# Nanobody substitutions against a Roadblock/LAMTOR2 domain protein

The target was a Roadblock/LAMTOR2 domain-containing protein from Candidatus Lokiarchaeota archaeon.

Target sequence: MKDVINSTQICNFLDDVEHNFPNFVAAVISDSDGLPIGSKIPKGFQYQENILALEAITREKGFLENSNYIKVKVALNEDKSVRLLLLLNKPKNYLNGFKNLKRIVQRQMLF

Starting nanobody, numbered sequentially like the target: QVQLQESGGGLVQAGGSLRLSCAASGSISSILYAGWYRQAPGKEREQVAGILANGRTFYADSVKGRFTISRDNDTVYLQMNSLKPEDTAVYYCAALIVRGRGGGSKSWYWGQGTQVTVSS

In silico complex, binder last:
Amino acid sequence: MKDVINSTQICNFLDDVEHNFPNFVAAVISDSDGLPIGSKIPKGFQYQENILALEAITREKGFLENSNYIKVKVALNEDKSVRLLLLLNKPKNYLNGFKNLKRIVQRQMLF
Amino acid sequence: QVQLQESGGGLVQAGGSLRLSCAASGSISSILYAGWYRQAPGKEREQVAGILANGRTFYADSVKGRFTISRDNDTVYLQMNSLKPEDTAVYYCAALIVRGRGGGSKSWYWGQGTQVTVSS
């Protein structure tokens, strides 16, 4: 199970995340070294996948600190070695989206 | 506590070369990524080059083959060859730096910038 990460399963996970946020912009899954594991990024986006993967593991003073995006950073496993960065457009109320994100993260078995 | 200091900027004729340096100082456990960014008047800041801790490099298309990023311990270099007037900008060093033990705090730091001016 852990030895093979299915790219389809990662895509399905990211699609589920996107579905729960109408203001979704981009998402990147990163390992603890800032290397991307998977992503969903629009064509021509101003930030490259590698920068977003590094942002996902950044705790303070992020690269995108001055951007207009809402940056959501979530650990995907118990030892926090796999992290999600979720970028959202500037919001209205998102309470249902965050509840659903918590559920999706808790129920997935990929990481 | 952590500071990045750029140096090596200046005025150079088109076709010339400059070498920029960025020295990181302070309480540093490691540098996960370092890069050079530039901003010309009236333009947005853009990535020029970057280097990961494992040595993997990234370059903007506009500088590929002319610029080389490298790293020696806590100093990051940008060798700029075949300079063009459109390379004129303030160049900034930026790094994702780990402070503390066990992969503690990971934060981005920026230098104050160094001016590069390429005359035709």

None of these binders was made or tested, so every structure and binding effect is a prediction.

## Candidate 1: L96W

L96W was assessed, and the binder was predicted to fall far short of the starting design. Leu96, in the binder's CDR3, had packed against the target's Leu54, Ile57 and Thr58. With tryptophan there, the complex could not be modelled confidently, perhaps because the double ring was too bulky for that spot.

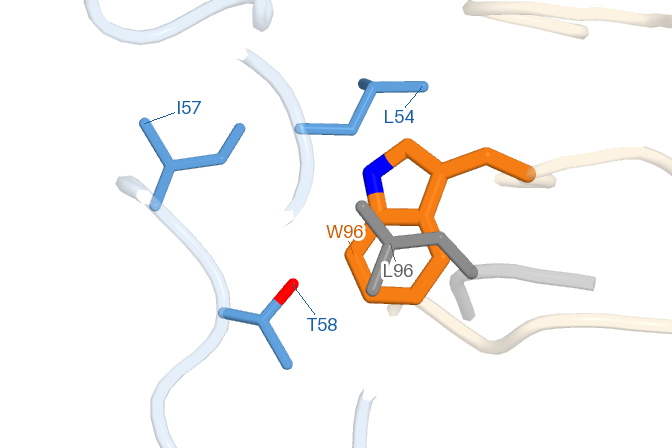
L96W, with the old side chain in gray, the new one in orange and target residues Leu54, Ile57 and Thr58 in blue. Only one of the repeated predictions is pictured each time, with dashes for its possible hydrogen bonds; a bond that most other predictions lack is treated as absent in the text.

## Candidate 2: W108R

Introducing W108R left predicted binding about the same. Trp108, in CDR3, had lain against target residues Leu54, Thr58 and Lys61 through Phe63, hydrogen bonding to Thr58. Arginine gave up Leu54 and Thr58 but kept the backbone pairing with Lys61, and added a hydrogen bond to Gly62's backbone and a salt bridge to Glu65. The binder's Ser107 lost its contacts. Gains and losses apparently cancelled, and the starting design remained the current lead.

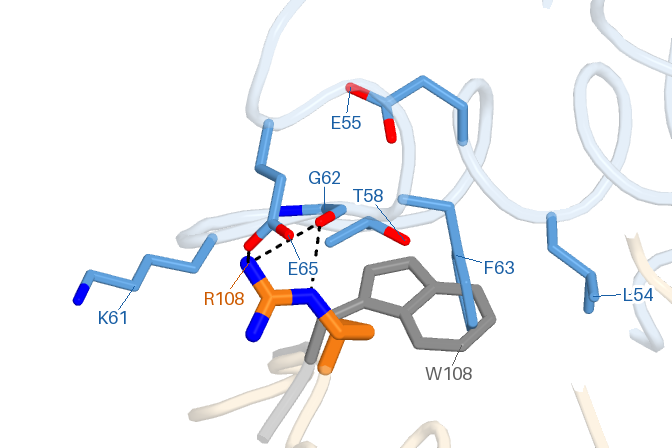
W108R with target residues including Leu54, Thr58, Phe63 and Glu65.

## Candidate 3: S105N

The binder bearing S105N was predicted to engage the target about as tightly as the current lead. Ser105, in CDR3, had only grazed the target's Glu60, and asparagine found no lasting partner. With so little at stake, the swap seemed to cost nothing, but it was not kept.

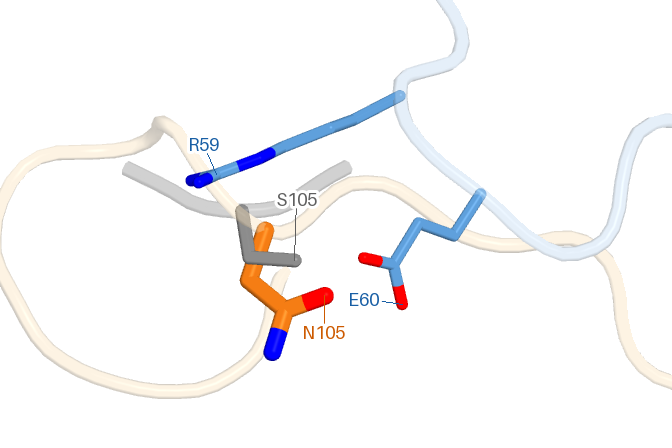
S105N beside target residues Arg59 and Glu60.

## Candidate 4: S105N + S107Y

Adding S105N + S107Y weakened predicted binding and left the nanobody's placement uncertain. Ser107 in CDR3 had hydrogen bonded to the backbone of the target's Glu60 and rested against Lys61. Since S105N alone was neutral, tyrosine was the likelier cause, possibly by crowding a place where the two loops ran close together.

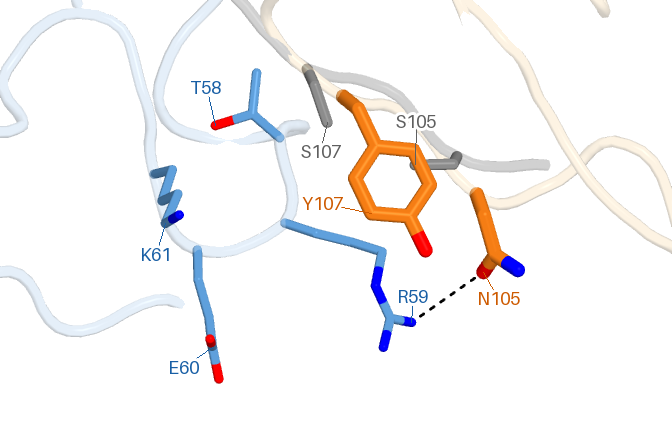
S105N + S107Y alongside target residues Thr58 through Lys61.

## Candidate 5: F58E

When F58E was assessed, the binder did far worse than the current lead in the predictions. Phe58, in CDR2, had packed against the target's Asn50, while the glutamate version gave no reliable complex. A flexible, charged side chain probably could not replace the broad, flat surface of the ring.

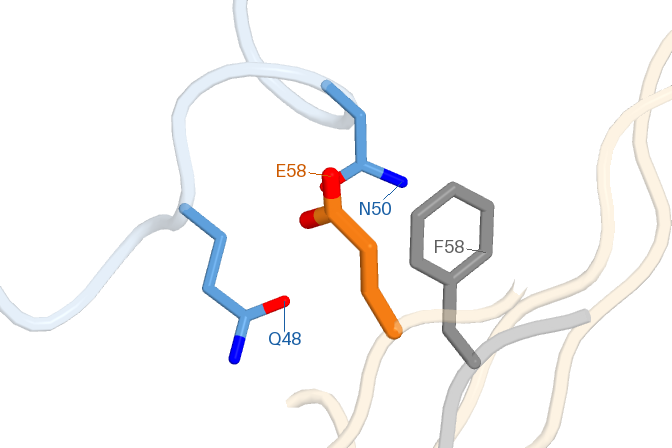
F58E near target residues Gln48 and Asn50.

## Candidate 6: L96S + S105G

Introducing L96S + S105G sharply lowered predicted binding, and no convincing arrangement emerged. Small, polar serine would be a poor substitute for leucine against the target's Leu54, Ile57 and Thr58. Glycine removed a side chain that hardly reached the target's Glu60, though it may also have loosened CDR3. Lost packing was a plausible cause, but the substitutions were not tested separately.

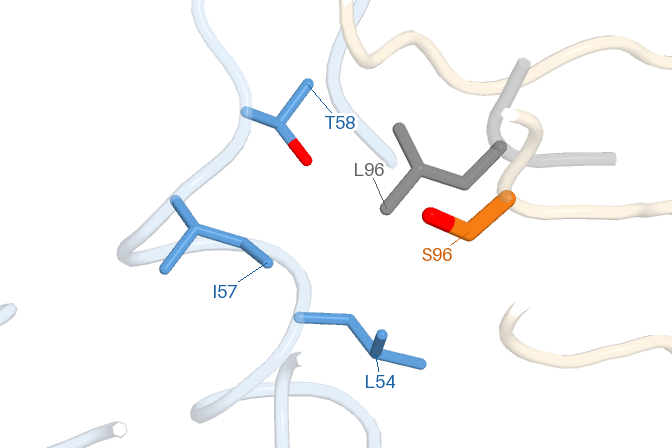
L96S facing target residues Leu54, Ile57 and Thr58.

## Candidate 7: L96V

The binder bearing L96V was expected to hold the target about as tightly as the current lead. Valine kept the target's Leu54 and Thr58 but no longer reached Ile57. Nearby contacts reshuffled: the binder's Trp108, for example, lost its backbone bond to the target's Lys61 and gained a hydrogen bond to Glu55. A slightly smaller hydrophobic side chain appeared sufficient, but offered no reason to replace leucine.

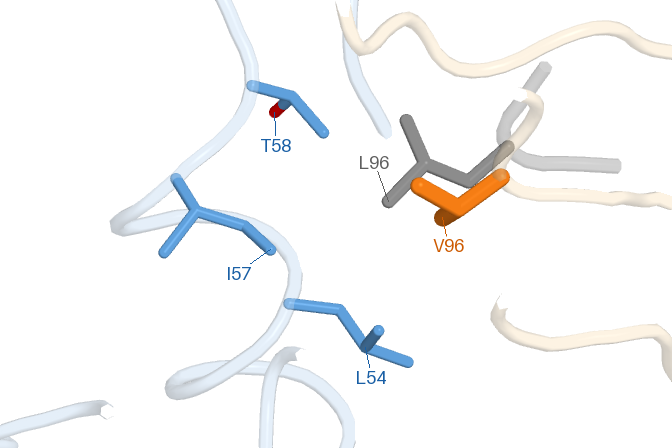
L96V facing target residues Leu54, Ile57 and Thr58.

## Candidate 8: F58K

Adding F58K made predicted binding weaker. The ring that had rested on the target's Asn50 was gone, and the complex was again poorly defined. Lysine cost less than glutamate had, but setbacks with both charges suggested that this CDR2 position needed an uncharged packing surface.

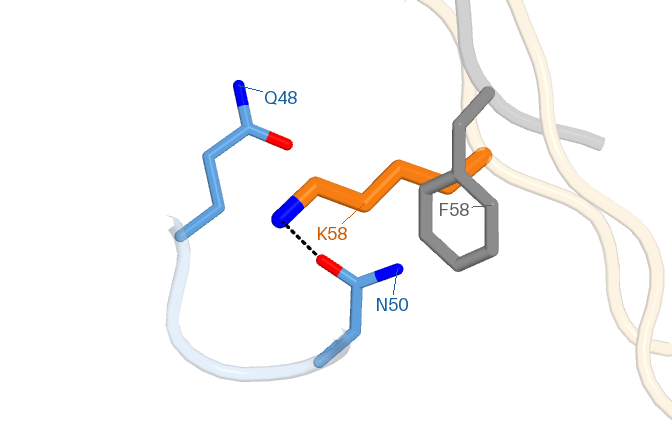
F58K near target residues Gln48 and Asn50.

## Candidate 9: L32K + K106D

L32K + K106D was assessed, and the binder was predicted to outperform the current lead. In CDR1, leucine and lysine alike only brushed the target's Ile57. In CDR3, Lys106 had packed on Ile57 and paired its backbone with those of the target's Arg59 and Glu60. Asp106 kept the Glu60 pairing, packed against Arg59 and hydrogen bonded to its backbone.

The binder's Ser107 now bonded to the target's Glu60 side chain and Lys61 backbone, and its Leu52 reached Leu35, while its Leu96 let go of Ile57. An acidic residue may have suited the positive charge around Arg59, although no salt bridge appeared and neither substitution was tested alone. The pair was carried forward as the new current lead.

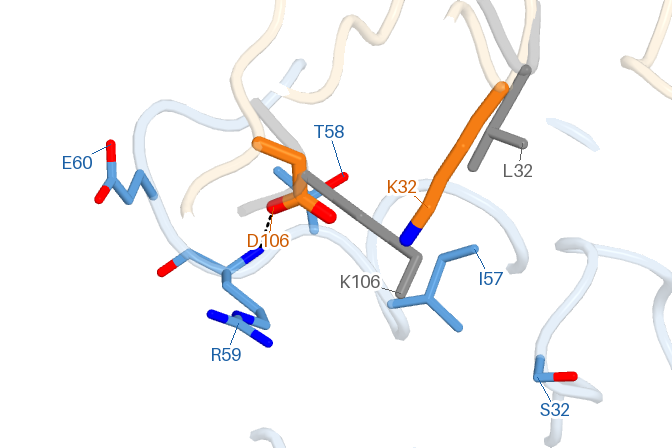
L32K + K106D with target residues Ser32 and Ile57 through Glu60.

## Candidate 10: G103R

Introducing G103R left predicted binding essentially intact. Both glycine and arginine at this CDR3 position made only glancing contact with the target's Arg59. The long side chain probably had room in the solvent, and the current lead stayed unchanged.

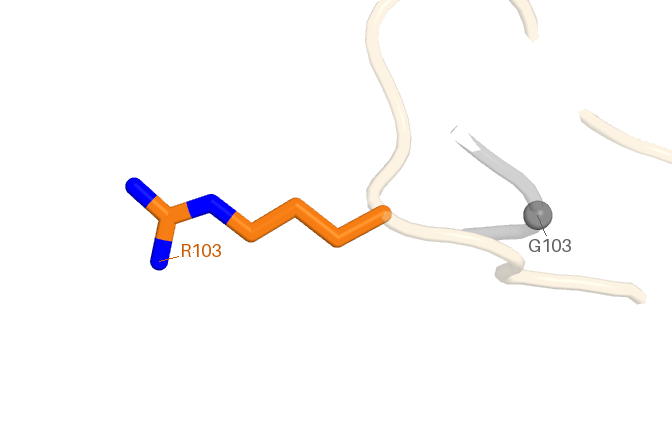
G103R, with the old binder laid onto the new pose and no target residue close enough to draw.

## Candidate 11: G104L

The binder bearing G104L was modelled as gripping the target about as well as the current lead. The backbone of Gly104, in CDR3, had hydrogen bonded to the target's Arg59, whereas leucine only skimmed that residue. The bond was apparently dispensable, but leucine brought no advantage and was dropped.

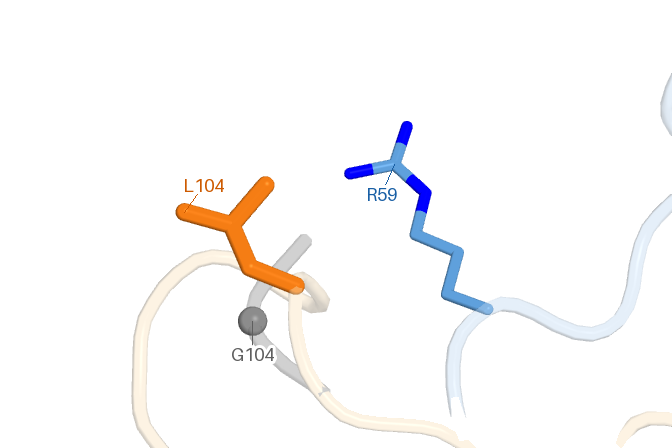
G104L beside the target's Arg59.

## Candidate 12: F58Y + G104P

Adding F58Y + G104P made no real difference to predicted binding. Tyrosine packed against the target's Asn50 as phenylalanine had, consistent with a preference for an aromatic ring. Proline, like leucine before it, lost the hydrogen bond to the target's Arg59. Neither substitution was retained.

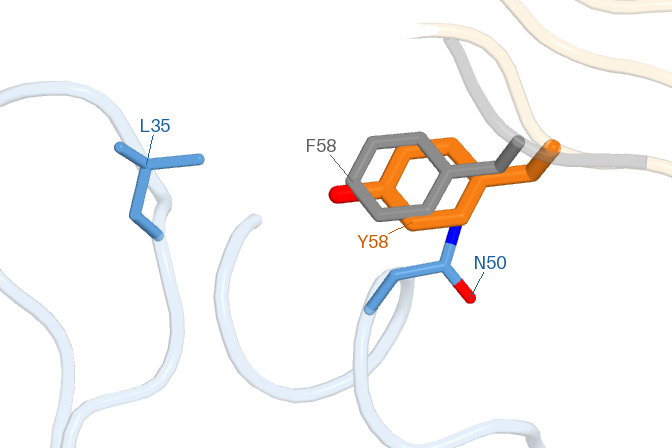
F58Y with target residues Leu35 and Asn50.

## Candidate 13: Y33L + W108Y

Y33L + W108Y was assessed, and the binder fell far below the current lead in predicted binding. Tyr33, in CDR1, had packed on the target's Ile51 and Leu54. Trp108 had covered the target's Leu54, Thr58, Gly62 and Phe63 and hydrogen bonded to Thr58. Shrinking both side chains may have disrupted packing around Leu54, but without a trustworthy complex the blame could not be divided.

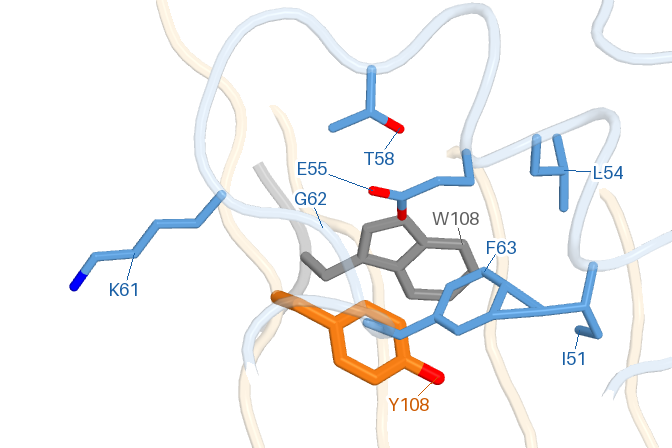
W108Y with target residues including Leu54, Thr58 and Phe63.

## Candidate 14: G104D + W108Y

Introducing G104D + W108Y greatly reduced predicted binding, and the nanobody found no dependable position. Gly104's bond to the target's Arg59 had already seemed expendable, so suspicion fell on Tyr108. It might have matched neither tryptophan's packing nor arginine's reach to the target's Glu65. Still, an effect of the new aspartate could not be excluded.

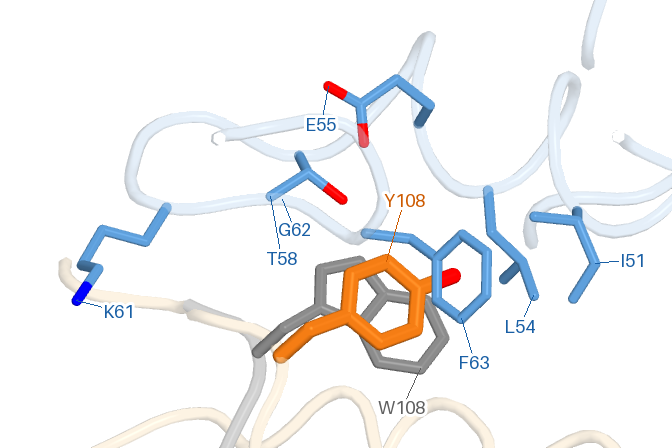
W108Y among target residues including Thr58, Lys61, Gly62 and Phe63.

## Candidate 15: Y33W + W108Y

The binder bearing Y33W + W108Y was predicted to engage the target far less tightly than the current lead, again with no well-defined complex. This time the side chain facing the target's Ile51 and Leu54 grew rather than shrank. Tyr108 was the common thread in these large losses, though it was never tested alone, which also left the tolerance of binder position 33 unresolved.

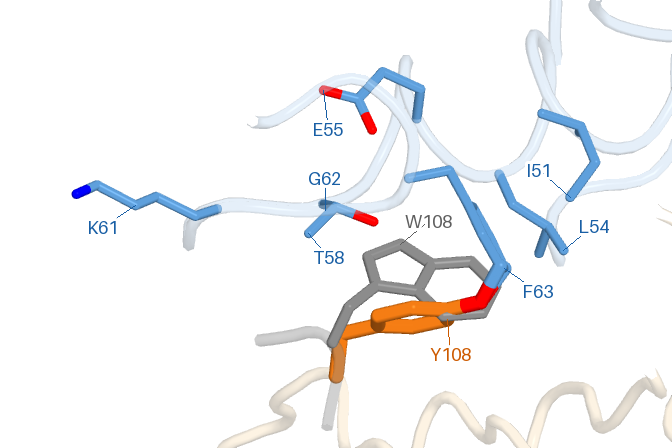
W108Y with target residues including Ile51, Leu54, Thr58 and Phe63.

## Candidate 16: L96D

Adding L96D made predicted binding far weaker, and the binder could not be placed with confidence. In the current lead, Leu96 packed against the target's Leu54 and Thr58. Aspartate is close to leucine in size, so the likely problem was burying a charge against a largely nonpolar surface.

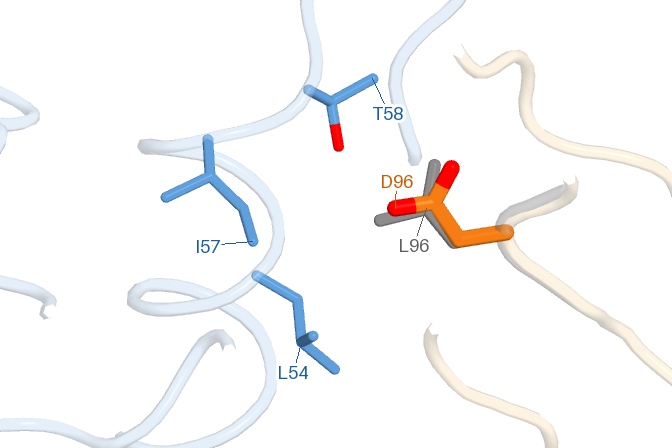
L96D laid onto the earlier design's pose, with target residues Leu54, Ile57 and Thr58.

## Candidate 17: N54R + G103N

N54R + G103N was assessed, and the binder was predicted to perform like the current lead. Asn54, in CDR2, had scarcely met the target's Leu35, while arginine formed a salt bridge with the target's Asp33. Asn103, like glycine, stayed at the fringe of the target's Arg59. Elsewhere, the binder's Ser107 lost its contacts with Lys61 and its Trp108 lost the hydrogen bond to Thr58. Those losses may have offset the new bridge, and the pair was not adopted.

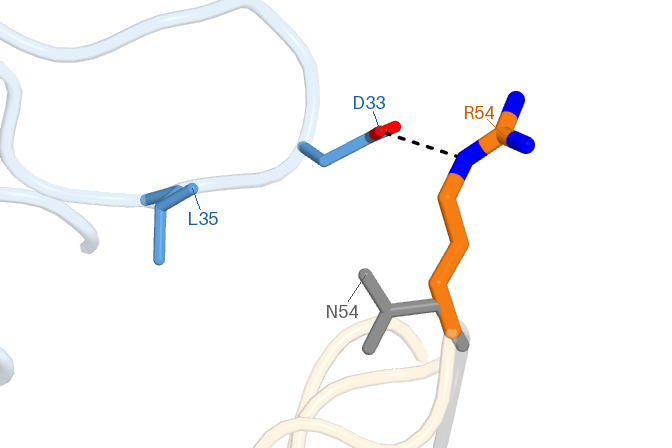
N54R with target residues Asp33 and Leu35.

## Candidate 18: W108R

Introducing W108R, now alongside L32K + K106D, raised predicted binding. Arginine again surrendered tryptophan's contacts with the target's Leu54 and Thr58, kept those with Lys61's backbone, Gly62 and Phe63, and formed a salt bridge with Glu65. The binder's Tyr33 moved from Ile51 to Phe63, and its framework Gln47 gained hydrogen bonds to Gln48 and Asn50. Two hydrogen bonds to the target's Glu60 were lost.

The same substitution had been neutral in the starting design, so its value appeared to depend on the earlier pair, although the contacts did not clearly show why. It was carried forward.

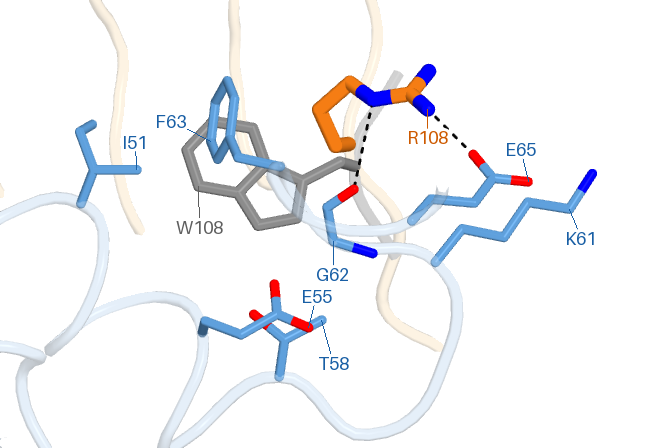
W108R with target residues including Thr58, Lys61, Phe63 and Glu65.

## What this target wants from a binder

The best design combined L32K + K106D + W108R. Its predicted binding was far better than the starting nanobody's, and its interface was modelled with moderate confidence.

Final sequence: QVQLQESGGGLVQAGGSLRLSCAASGSISSIKYAGWYRQAPGKEREQVAGILANGRTFYADSVKGRFTISRDNDTVYLQMNSLKPEDTAVYYCAALIVRGRGGGSDSRYWGQGTQVTVSS

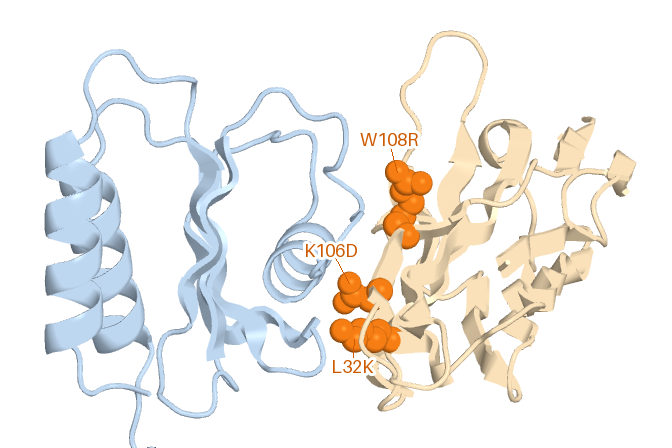
The final complex, with the target in pale blue, the binder in pale orange and side chains that differ from the start as orange spheres.

The predictions favored hydrophobic cover for the target's Phe63, supplied by the binder's Tyr33, Tyr37, Ala94 and Trp110, with Tyr33 also meeting Leu54. In CDR2, they favored an aromatic ring at position 58, which finally lay against the target's Leu35, Pro36 and Asn50. Position 96 did best with leucine or valine, even though it made no steady target contact in the final model.

Along the target's loop from Arg59 to Glu65, the predictions favored well-placed polar side chains. The binder's Asp106, introduced together with Lys32, bonded to the backbone of Arg59 and Glu60, while its Arg99 and Ser105 engaged the Glu60 side chain. Its Arg108 combined backbone pairing to Lys61 with a salt bridge to Glu65.

The predictions argued against bulk or negative charge at binder position 96 and either charge at 58. Serine at 96 and tyrosine at 107 or 108 also looked unfavorable, though each was seen only in combination. Positions 103 through 105 accepted several substitutions without any predicted gain.